# Shaping a minibinder against a DUF402 domain-containing protein

The binder covers a patch on a DUF402 domain-containing protein from Bacillales where a helical stretch lies beside strands and loops. Nonpolar side chains share this surface with charged and polar ones.

Target sequence: MKRKFGDRANWRRISRRRFTCRYVESERFTGYITLYTIYNLKEPLWKTYGNHTYRIADKGYSWLQYFPENCHYIVTAMFNERQEIIQWYIDTCKIQGVTDQGVPWFDDLYLDVVVLSNGEVFLLDEDELDDALRRSDITTEDYNLATLTAKHLLHEIDAHQFPYFMMSLEHRKQLFENGEFRRKI

Starting binder sequence: MLTKGQKNAIEFLKFLIREFEEVIEAGIKVIKDNTEENREELEMKASRASQYFRLFVKLYGKLQ

In silico complex, binder last:
């Protein structure tokens, strides 16, 4: 189980970036929202899903991250340099927290749900979760939490009840209008 | 009675209307003042609105 930080301070691919973070309390979302904007990097980051390959990090790309309070998942909406959505990447997690410097973090439970901009949905890294249980790096309770969370996410997506699709498009538009979080999100 | 998923789809359609209204406004700007900047804004907004419409069809086109 690996702890990941919202500002990705140890991500050596990125040489220049901006990270902003805001705690939000509203009817539709309570938790931390972060924006990670890439200004310069050593080389683009590519991912392959099904039979298509996508750039998910390059100059001008931005990652809008949601750390919902009291939840076992993190949502990252990834946008290209033209502010077009690439994908939503959903990490399952055991616990979340925040550093003394105000940086959100989570303990990763391996399973990921990915929704591509063409609507395709993928469940990733089941083998990594199985291996972690086999090695006793996680408990049976952790394994069940990850699988139940992923199943719940997949159900919400299929039932058209996943709020992050529209919310992230609205939020990213508001942020690009002035390059920062607005007072009202 | 509408389901929660159906209500969400309707809200997305309302969001799309607002996006296309911005495309229209950008188009009017080009008509009134045909600068490179105004043309680039129109293209960006039209591309984004088109992507959001395709997204609606893919994400909400199979309602139960």
């Amino acid at each position: 189980m690996k702890r990941k930080f919202g500002d990705r301070a140890n991500w050596r691919r990125i040489s220049r970036r901006r990270f902003t973070c805001r705690y939000v309390e509203s009817e539709r979302f309570t938790g931390y929202i972060t924006l990670y904007t890439i200004y310069n990097l050593k080389e683009p980051l590519w991912k392959t899903y099904g039979n298509h390959t996508y750039r998910i990090a390059d100059k001008g790309y931005s990652w809008l991250q949601y750390f919902p309070e009291n939840c076992h998942y993190i949502v990252t909406a990834m946008f290209n340099e033209r502010q077009e959505i690439i994908q939503w990447y959903i990490d399952t997690c055991k616990i979340q927290g925040v550093t003394d410097q105000g940086v959100p973090w989570f303990d990763d439970l391996y399973l990921d749900v990915v929704v591509l901009s063409n609507g395709e949905v993928f469940l990733l890294d089941e083998d990594e979760l199985d291996d972690a249980l086999r090695r006793s790096d996680i408990t049976t309770e952790d394994y069940n939490l990850a699988t139940l969370t992923a199943k719940h996410l997949l159900h919400e997506i299929d039932a058209h009840q996943f709020p992050y699709f529209m919310m992230s498009l609205e939020h990213r538009k508001q942020l690009f209008e002035n390059g920062e979080f607005r007072r009202k999100i | 009675m509408l389901t929660k998923g159906q209500k969400n789809a309707i809200e997305f359609l309302k969001f799309l209307i607002r996006e296309f209204e911005e495309v229209i406004e950008a188009g009017i700007k080009v008509i009134k003042d045909n600068t490179e900047e105004n043309r680039e804004e129109l293209e960006m907004k039209a591309s984004r609105a088109s992507q959001y419409f395709r997204l609606f069809v893919k994400l909400y086109g199979k309602l139960q």

All structures and effects on binding described here come from computational predictions of the complex and its interface, not from experiments.

The 64-residue binder meets the target with two helices. The first lies along the target's M166, L169, E170 and K173, while the second reaches across to E84, I85, W88 and S117. Each round alters the parent sequence, meaning the best design so far, and is compared with it.

## Round 1: E22->K

What happens when a glutamate on the binder's first helix becomes lysine?

Prediction: E22->K is predicted to destabilize the complex. The binder's E22 forms a salt bridge with the target's K173, whereas K22 puts a positive charge beside that lysine. Trading attraction for repulsion is the likely cost, and the parent sequence keeps E22.

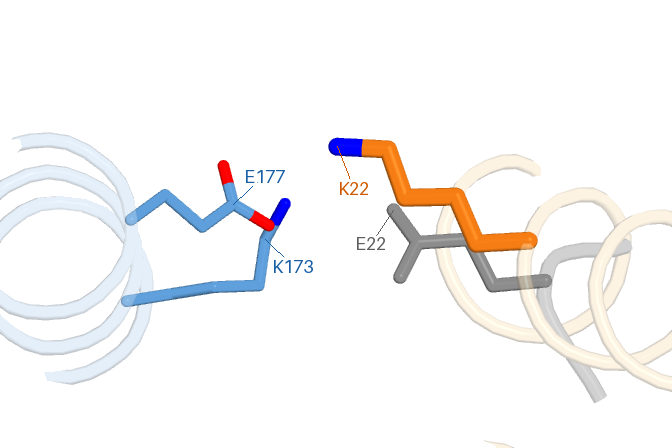
E22->K near the target's K173 and E177, with the old side chain in gray, the new one in orange and target residues in blue. Each close-up shows one of several predicted models, with close polar atoms joined by dashes; some don't hold up in repeat predictions, and the text doesn't count them.

## Round 2: K4->S + F12->M + E19->W + K62->Y

How does the binder fare with three changes on the first helix and one in its tail?

Prediction: Together they are predicted to destabilize the complex severely, and none is kept. The binder's K4 rests against the target's Q161, which the shorter serine only grazes. M12 retains the phenylalanine's contact with the target's M166 but misses L169. W19 lies against the target's L169 and K173 but cannot form the glutamate's salt bridge to K173. Position 62 hardly reaches the target's H160 in either form. Several small losses may add up, but no single change can be blamed.

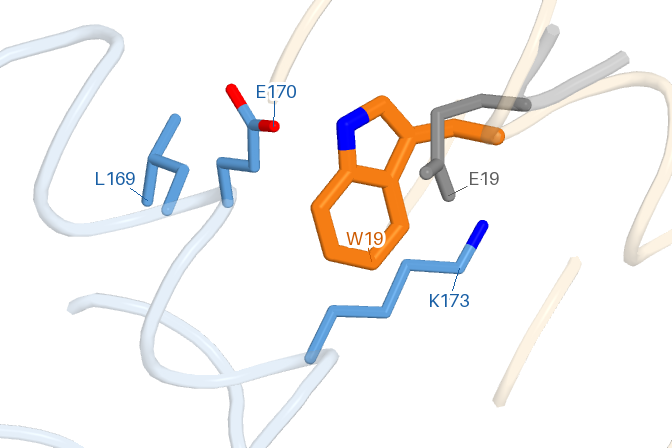
E19->W with the target's L169, E170 and K173.

## Round 3: Y52->L

Does it matter if leucine replaces a tyrosine on the second helix?

Prediction: Stability is predicted to stay about the same. Both side chains lie against the target's L169, suggesting that this nonpolar contact does not require a ring. The parent sequence retains Y52.

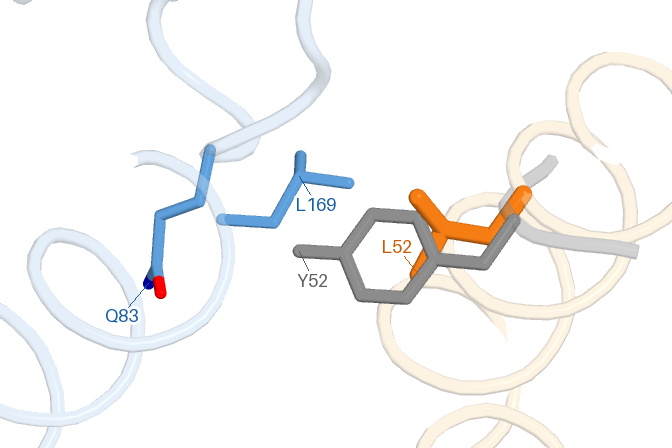
Y52->L beside the target's Q83 and L169.

## Round 4: K58->G

What follows from removing a side chain near the end of the second helix?

Prediction: This change is predicted to stabilize the complex, and it enters the parent sequence. The binder's K58 leans on the target's N118, while glycine only brushes N118 and G119. Meanwhile, the binder's L59 gains contact with the target's G119, and its R48 trades the like-charged K173 for contact with E84. Glycine usually weakens a helix, but here the lost bulk may let the binder settle better against the target.

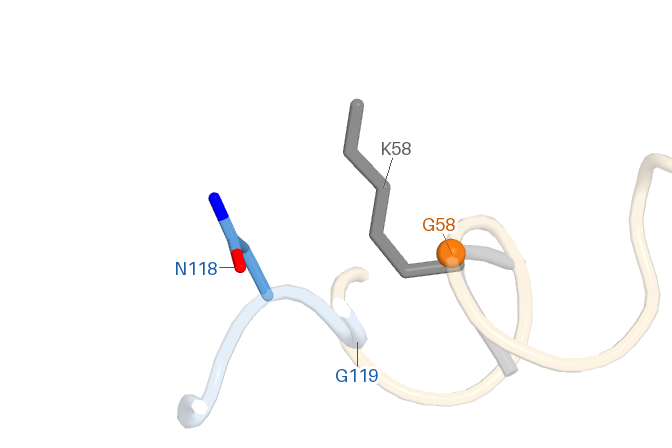
K58->G next to the target's N118 and G119.

## Round 5: G5->A

What does an added methyl group do near the start of the first helix?

Prediction: The alanine is predicted to destabilize the complex, so G5 stays. The binder's glycine lightly touches the target's A159, H160 and Q161, and alanine presses on H160. An added contact need not be favorable: the helix may pass too close here to leave room for a side chain.

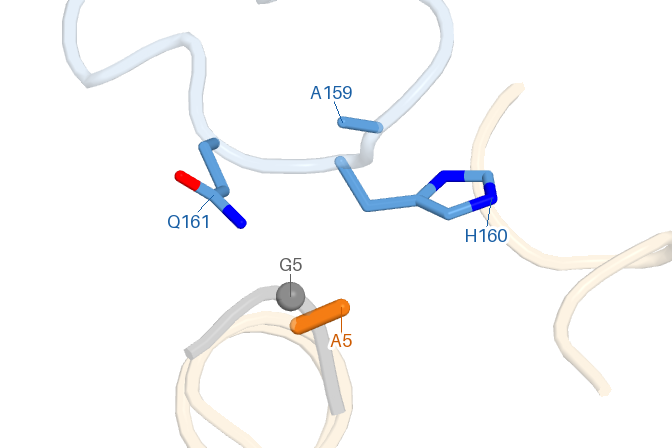
G5->A facing the target's A159, H160 and Q161.

## Round 6: L55->V

How does a shorter, branched side chain fare in the second helix?

Prediction: L55->V is predicted to stabilize the complex and is carried forward. In the parent sequence, leucine sits against the target's W88; valine contacts both W88 and S117. Elsewhere, the binder's F12 and E19 gain contact with the target's L169 and K173, respectively. Its R48 forms a hydrogen bond to the target's Q83 and leaves the like-charged R172, although L59 loses contact with G119. A compact nonpolar residue may allow both helices to seat better.

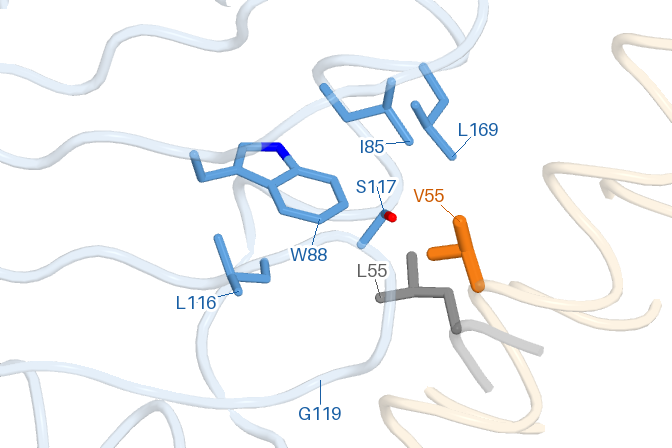
L55->V among the target's I85, W88, L116, S117, G119 and L169.

## Round 7: R18->K

Are arginine and lysine interchangeable at this spot on the first helix?

Prediction: The swap is predicted to have little effect on stability. The binder's R18 makes a salt bridge with the target's E170, while K18 finds no lasting partner. That bridge may be worth little, or a new contact between the binder's F15 and the target's K173 may compensate. The parent sequence is unchanged.

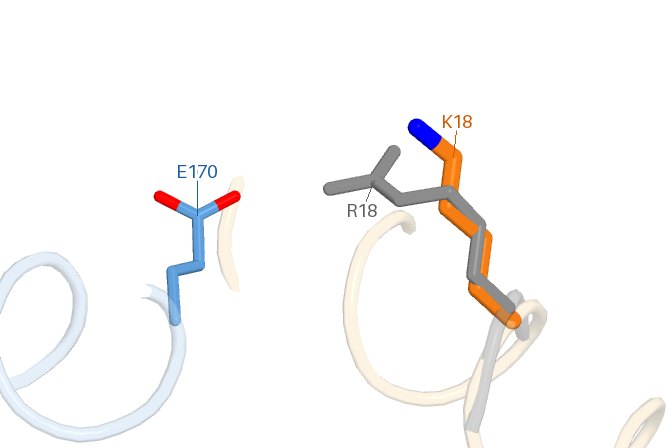
R18->K near the target's E170.

## Round 8: R18->E + M44->F + Q51->N + L59->F

What comes of combining a charge reversal, two new aromatic rings and a shorter amide?

Prediction: The combination is predicted to stabilize the complex, and all four changes join the parent sequence. The binder's E18 pairs with the target's R183, replacing the arginine's bridge to E170. F44 covers the target's R82 and Q83, where methionine reached only R82. N51 preserves the glutamine's contact with the target's E84 and its hydrogen bond to the I85 backbone.

At binder position 59, leucine touches the target's F165 and makes a backbone hydrogen bond to H160. Phenylalanine lacks that bond but spreads across W88, V115, G119 and F165, a largely nonpolar surface. The binder's F15 and Y52 also gain contact with the target's K173. This round cannot separate the contributions.

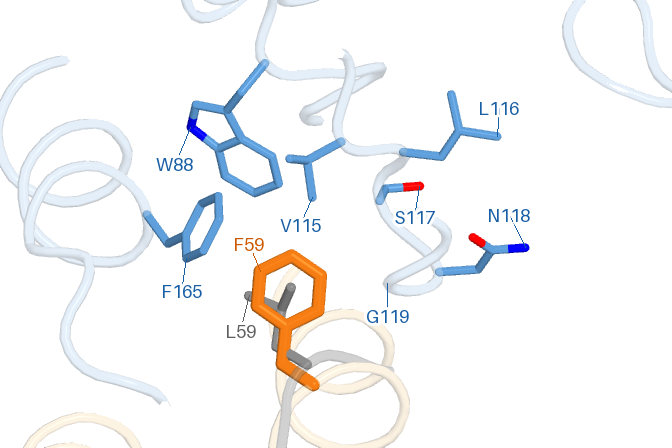
L59->F with the target's W88, V115, G119, F165 and neighboring residues.

## Round 9: F59->L

What happens if position 59 alone returns to leucine?

Prediction: The complex is predicted to be about as stable as before. Leucine gives up the target's W88, V115 and G119, keeps F165 and recovers the backbone hydrogen bond to H160. The ring's wider reach therefore seems unnecessary for the previous gain, which probably owes more to the other changes. F59 remains in the parent sequence.

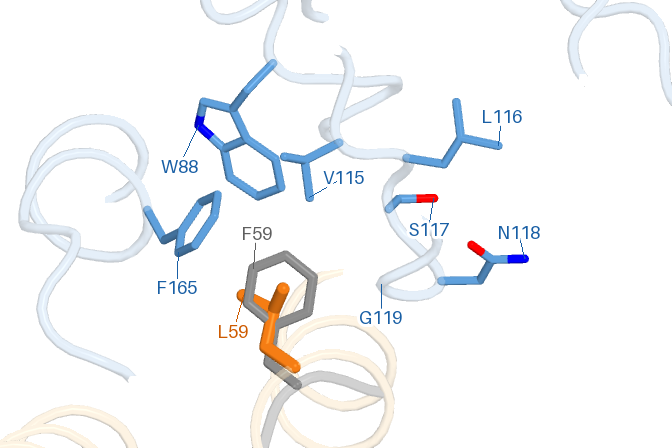
F59->L with the target's W88, V115, G119, F165 and neighboring residues.

## Round 10: E11->L

How does leucine compare with glutamate beside a target methionine?

Prediction: E11->L is predicted to neither stabilize nor destabilize the complex appreciably. Either residue on the first helix rests against the target's M166. The glutamate's carbon stem may already supply what this contact needs, and E11 is retained.

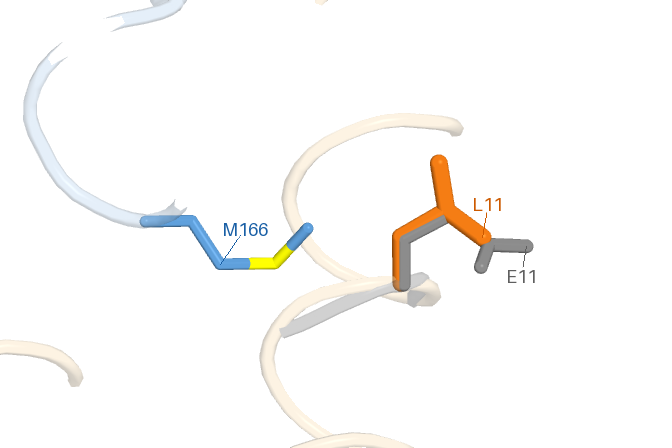
E11->L beside the target's M166.

## Round 11: F12->I

What if the neighboring phenylalanine becomes isoleucine?

Prediction: Little change in stability is predicted, and F12 stays. The binder's ring contacts the target's M166 and L169, while isoleucine contacts F165 and M166. Several charged contacts also rearrange, including a new bridge from the binder's E18 to the target's K173. One nonpolar fit appears to substitute for another.

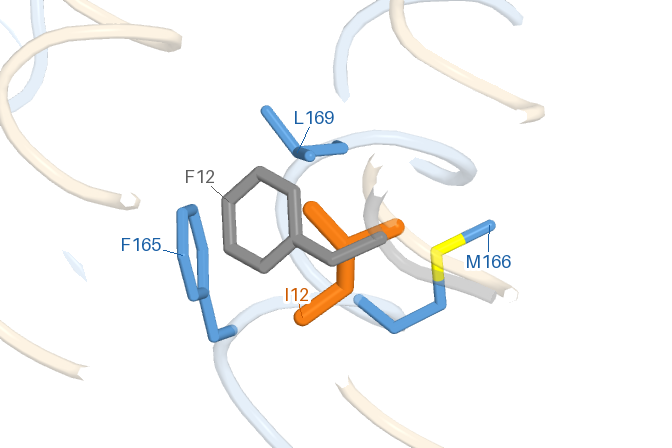
F12->I against the target's F165, M166 and L169.

## Round 12: R54->Y

Does exchanging arginine for tyrosine on the second helix make a difference?

Prediction: The change is predicted to leave stability essentially unaltered and is not adopted. Both residues merely skim the target's S117, so this position probably contributes little. The binder's F12 loses contact with the target's L169 without an evident penalty.

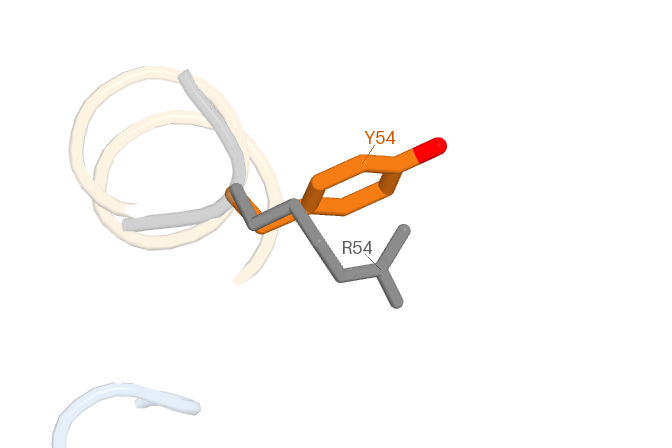
R54->Y, with no target residue close enough to be drawn.

## Round 13: R48->Q

What is the effect of a neutral glutamine in place of another second-helix arginine?

Prediction: Glutamine here is predicted to destabilize the complex. The binder's R48 hydrogen-bonds to the target's Q83 and lies against Q83 and K173, despite sharing the lysine's charge. Q48 scarcely reaches Q83, and the binder's K45 now sits near the target's K173. Arginine's reach and hydrogen bonding seem to outweigh its repulsion, and the parent sequence keeps it.

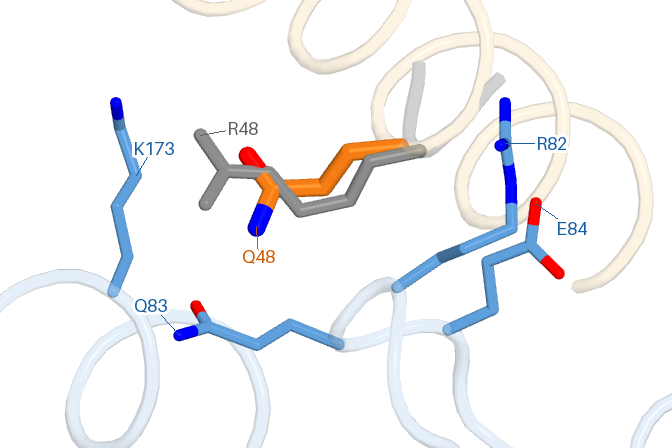
R48->Q near the target's R82, Q83, E84 and K173.

## Round 14: F12->I + E18->A + F44->Y + Y60->E

How do these four changes, spread over both helices, act together?

Prediction: They are predicted to destabilize the complex strongly and are discarded. The binder's I12 holds the target's M166 but not L169, and A18 loses the bridge to R183. Y44 keeps the target's R82 but lets go of Q83. E60 has no persistent contact, whereas tyrosine lay against the target's H160. New contacts from the binder's F56 to the target's F165, M166 and L169 evidently do not compensate. Since F12->I is tolerated alone, the other changes or their combination are likelier causes.

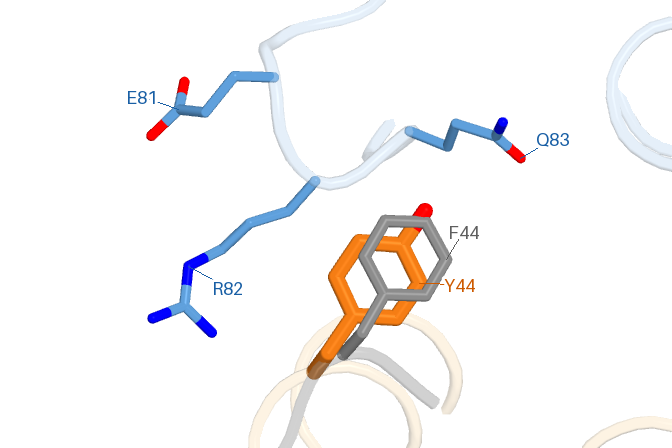
F44->Y beside the target's E81, R82 and Q83.

## Round 15: F12->K + F44->L + R48->A + L63->F

What results from a new lysine on the first helix, two smaller residues on the second and a ring in the tail?

Prediction: This set is predicted to destabilize the complex greatly, so the parent sequence stands. The binder's K12 touches the target's M166 but not L169, bringing charge to a nonpolar patch. L44 contacts the target's Q83 and F176 instead of R82 and Q83. A48 still touches the target's K173 but loses the hydrogen bond to Q83, and F63 loses the leucine's contact with H160.

The whole binder shifts, and its N8 no longer hydrogen-bonds to the target's H160 backbone. The loss of R48 echoes round 13, although the blame cannot be divided among these changes.

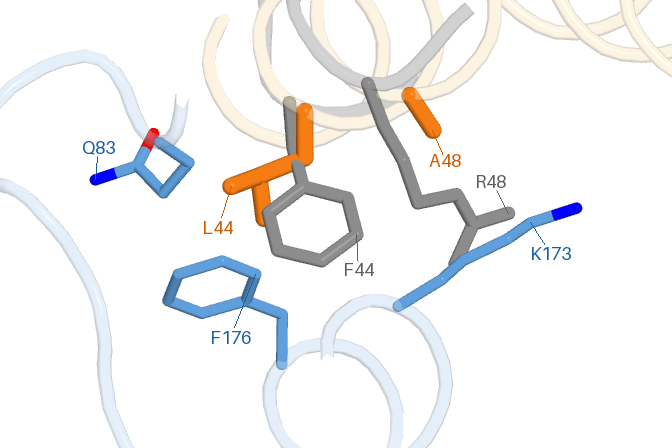
R48->A + F44->L near the target's Q83, K173 and F176, with the old binder laid onto the new pose.

## The final design

The best design is the one from round 8, which carries R18->E + M44->F + Q51->N + L55->V + K58->G + L59->F. It is predicted to form a far more stable complex than the starting binder, and its interface is modelled with confidence.

Final binder sequence: MLTKGQKNAIEFLKFLIEEFEEVIEAGIKVIKDNTEENREELEFKASRASNYFRVFVGFYGKLQ

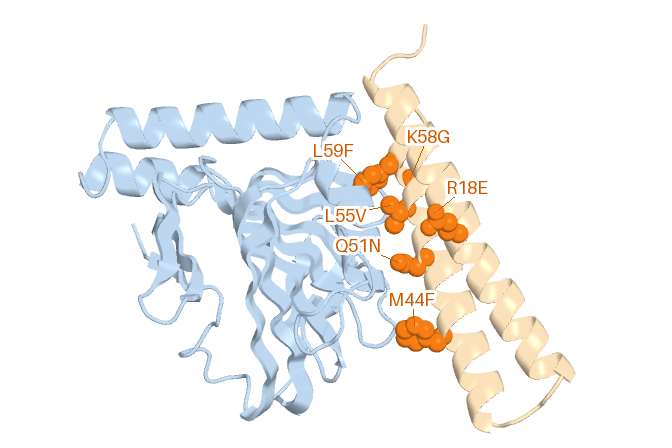
The final complex, with the target in pale blue, the binder in pale orange and side chains that differ from the start as orange spheres.

## What this target wants from a binder

The predictions favor a nonpolar core, with binder positions 12, 15 and 52 against the target's M166 and L169, and positions 55 and 59 toward W88 and F165. Some variety is tolerated: phenylalanine or isoleucine at 12, tyrosine or leucine at 52, and phenylalanine or leucine at 59. Where space appears tight, smaller residues fare better, namely glycine at 5 and 58 and valine at 55.

Around that core, the predictions favor glutamate at 22 facing the target's K173 and arginine at 48 reaching Q83. The modelled interface also uses the binder's N8, Y60 and L63 at the target's H160, E19 at K173, E18 at R183, and F44, S47 and N51 along the R82 to I85 loop, though none of these is tested alone. The substitutions tried at binder positions 11 and 54 make little difference.

The predictions argue against a positive charge at 22, added bulk at 5, shortening R48 or stripping several edge contacts at once.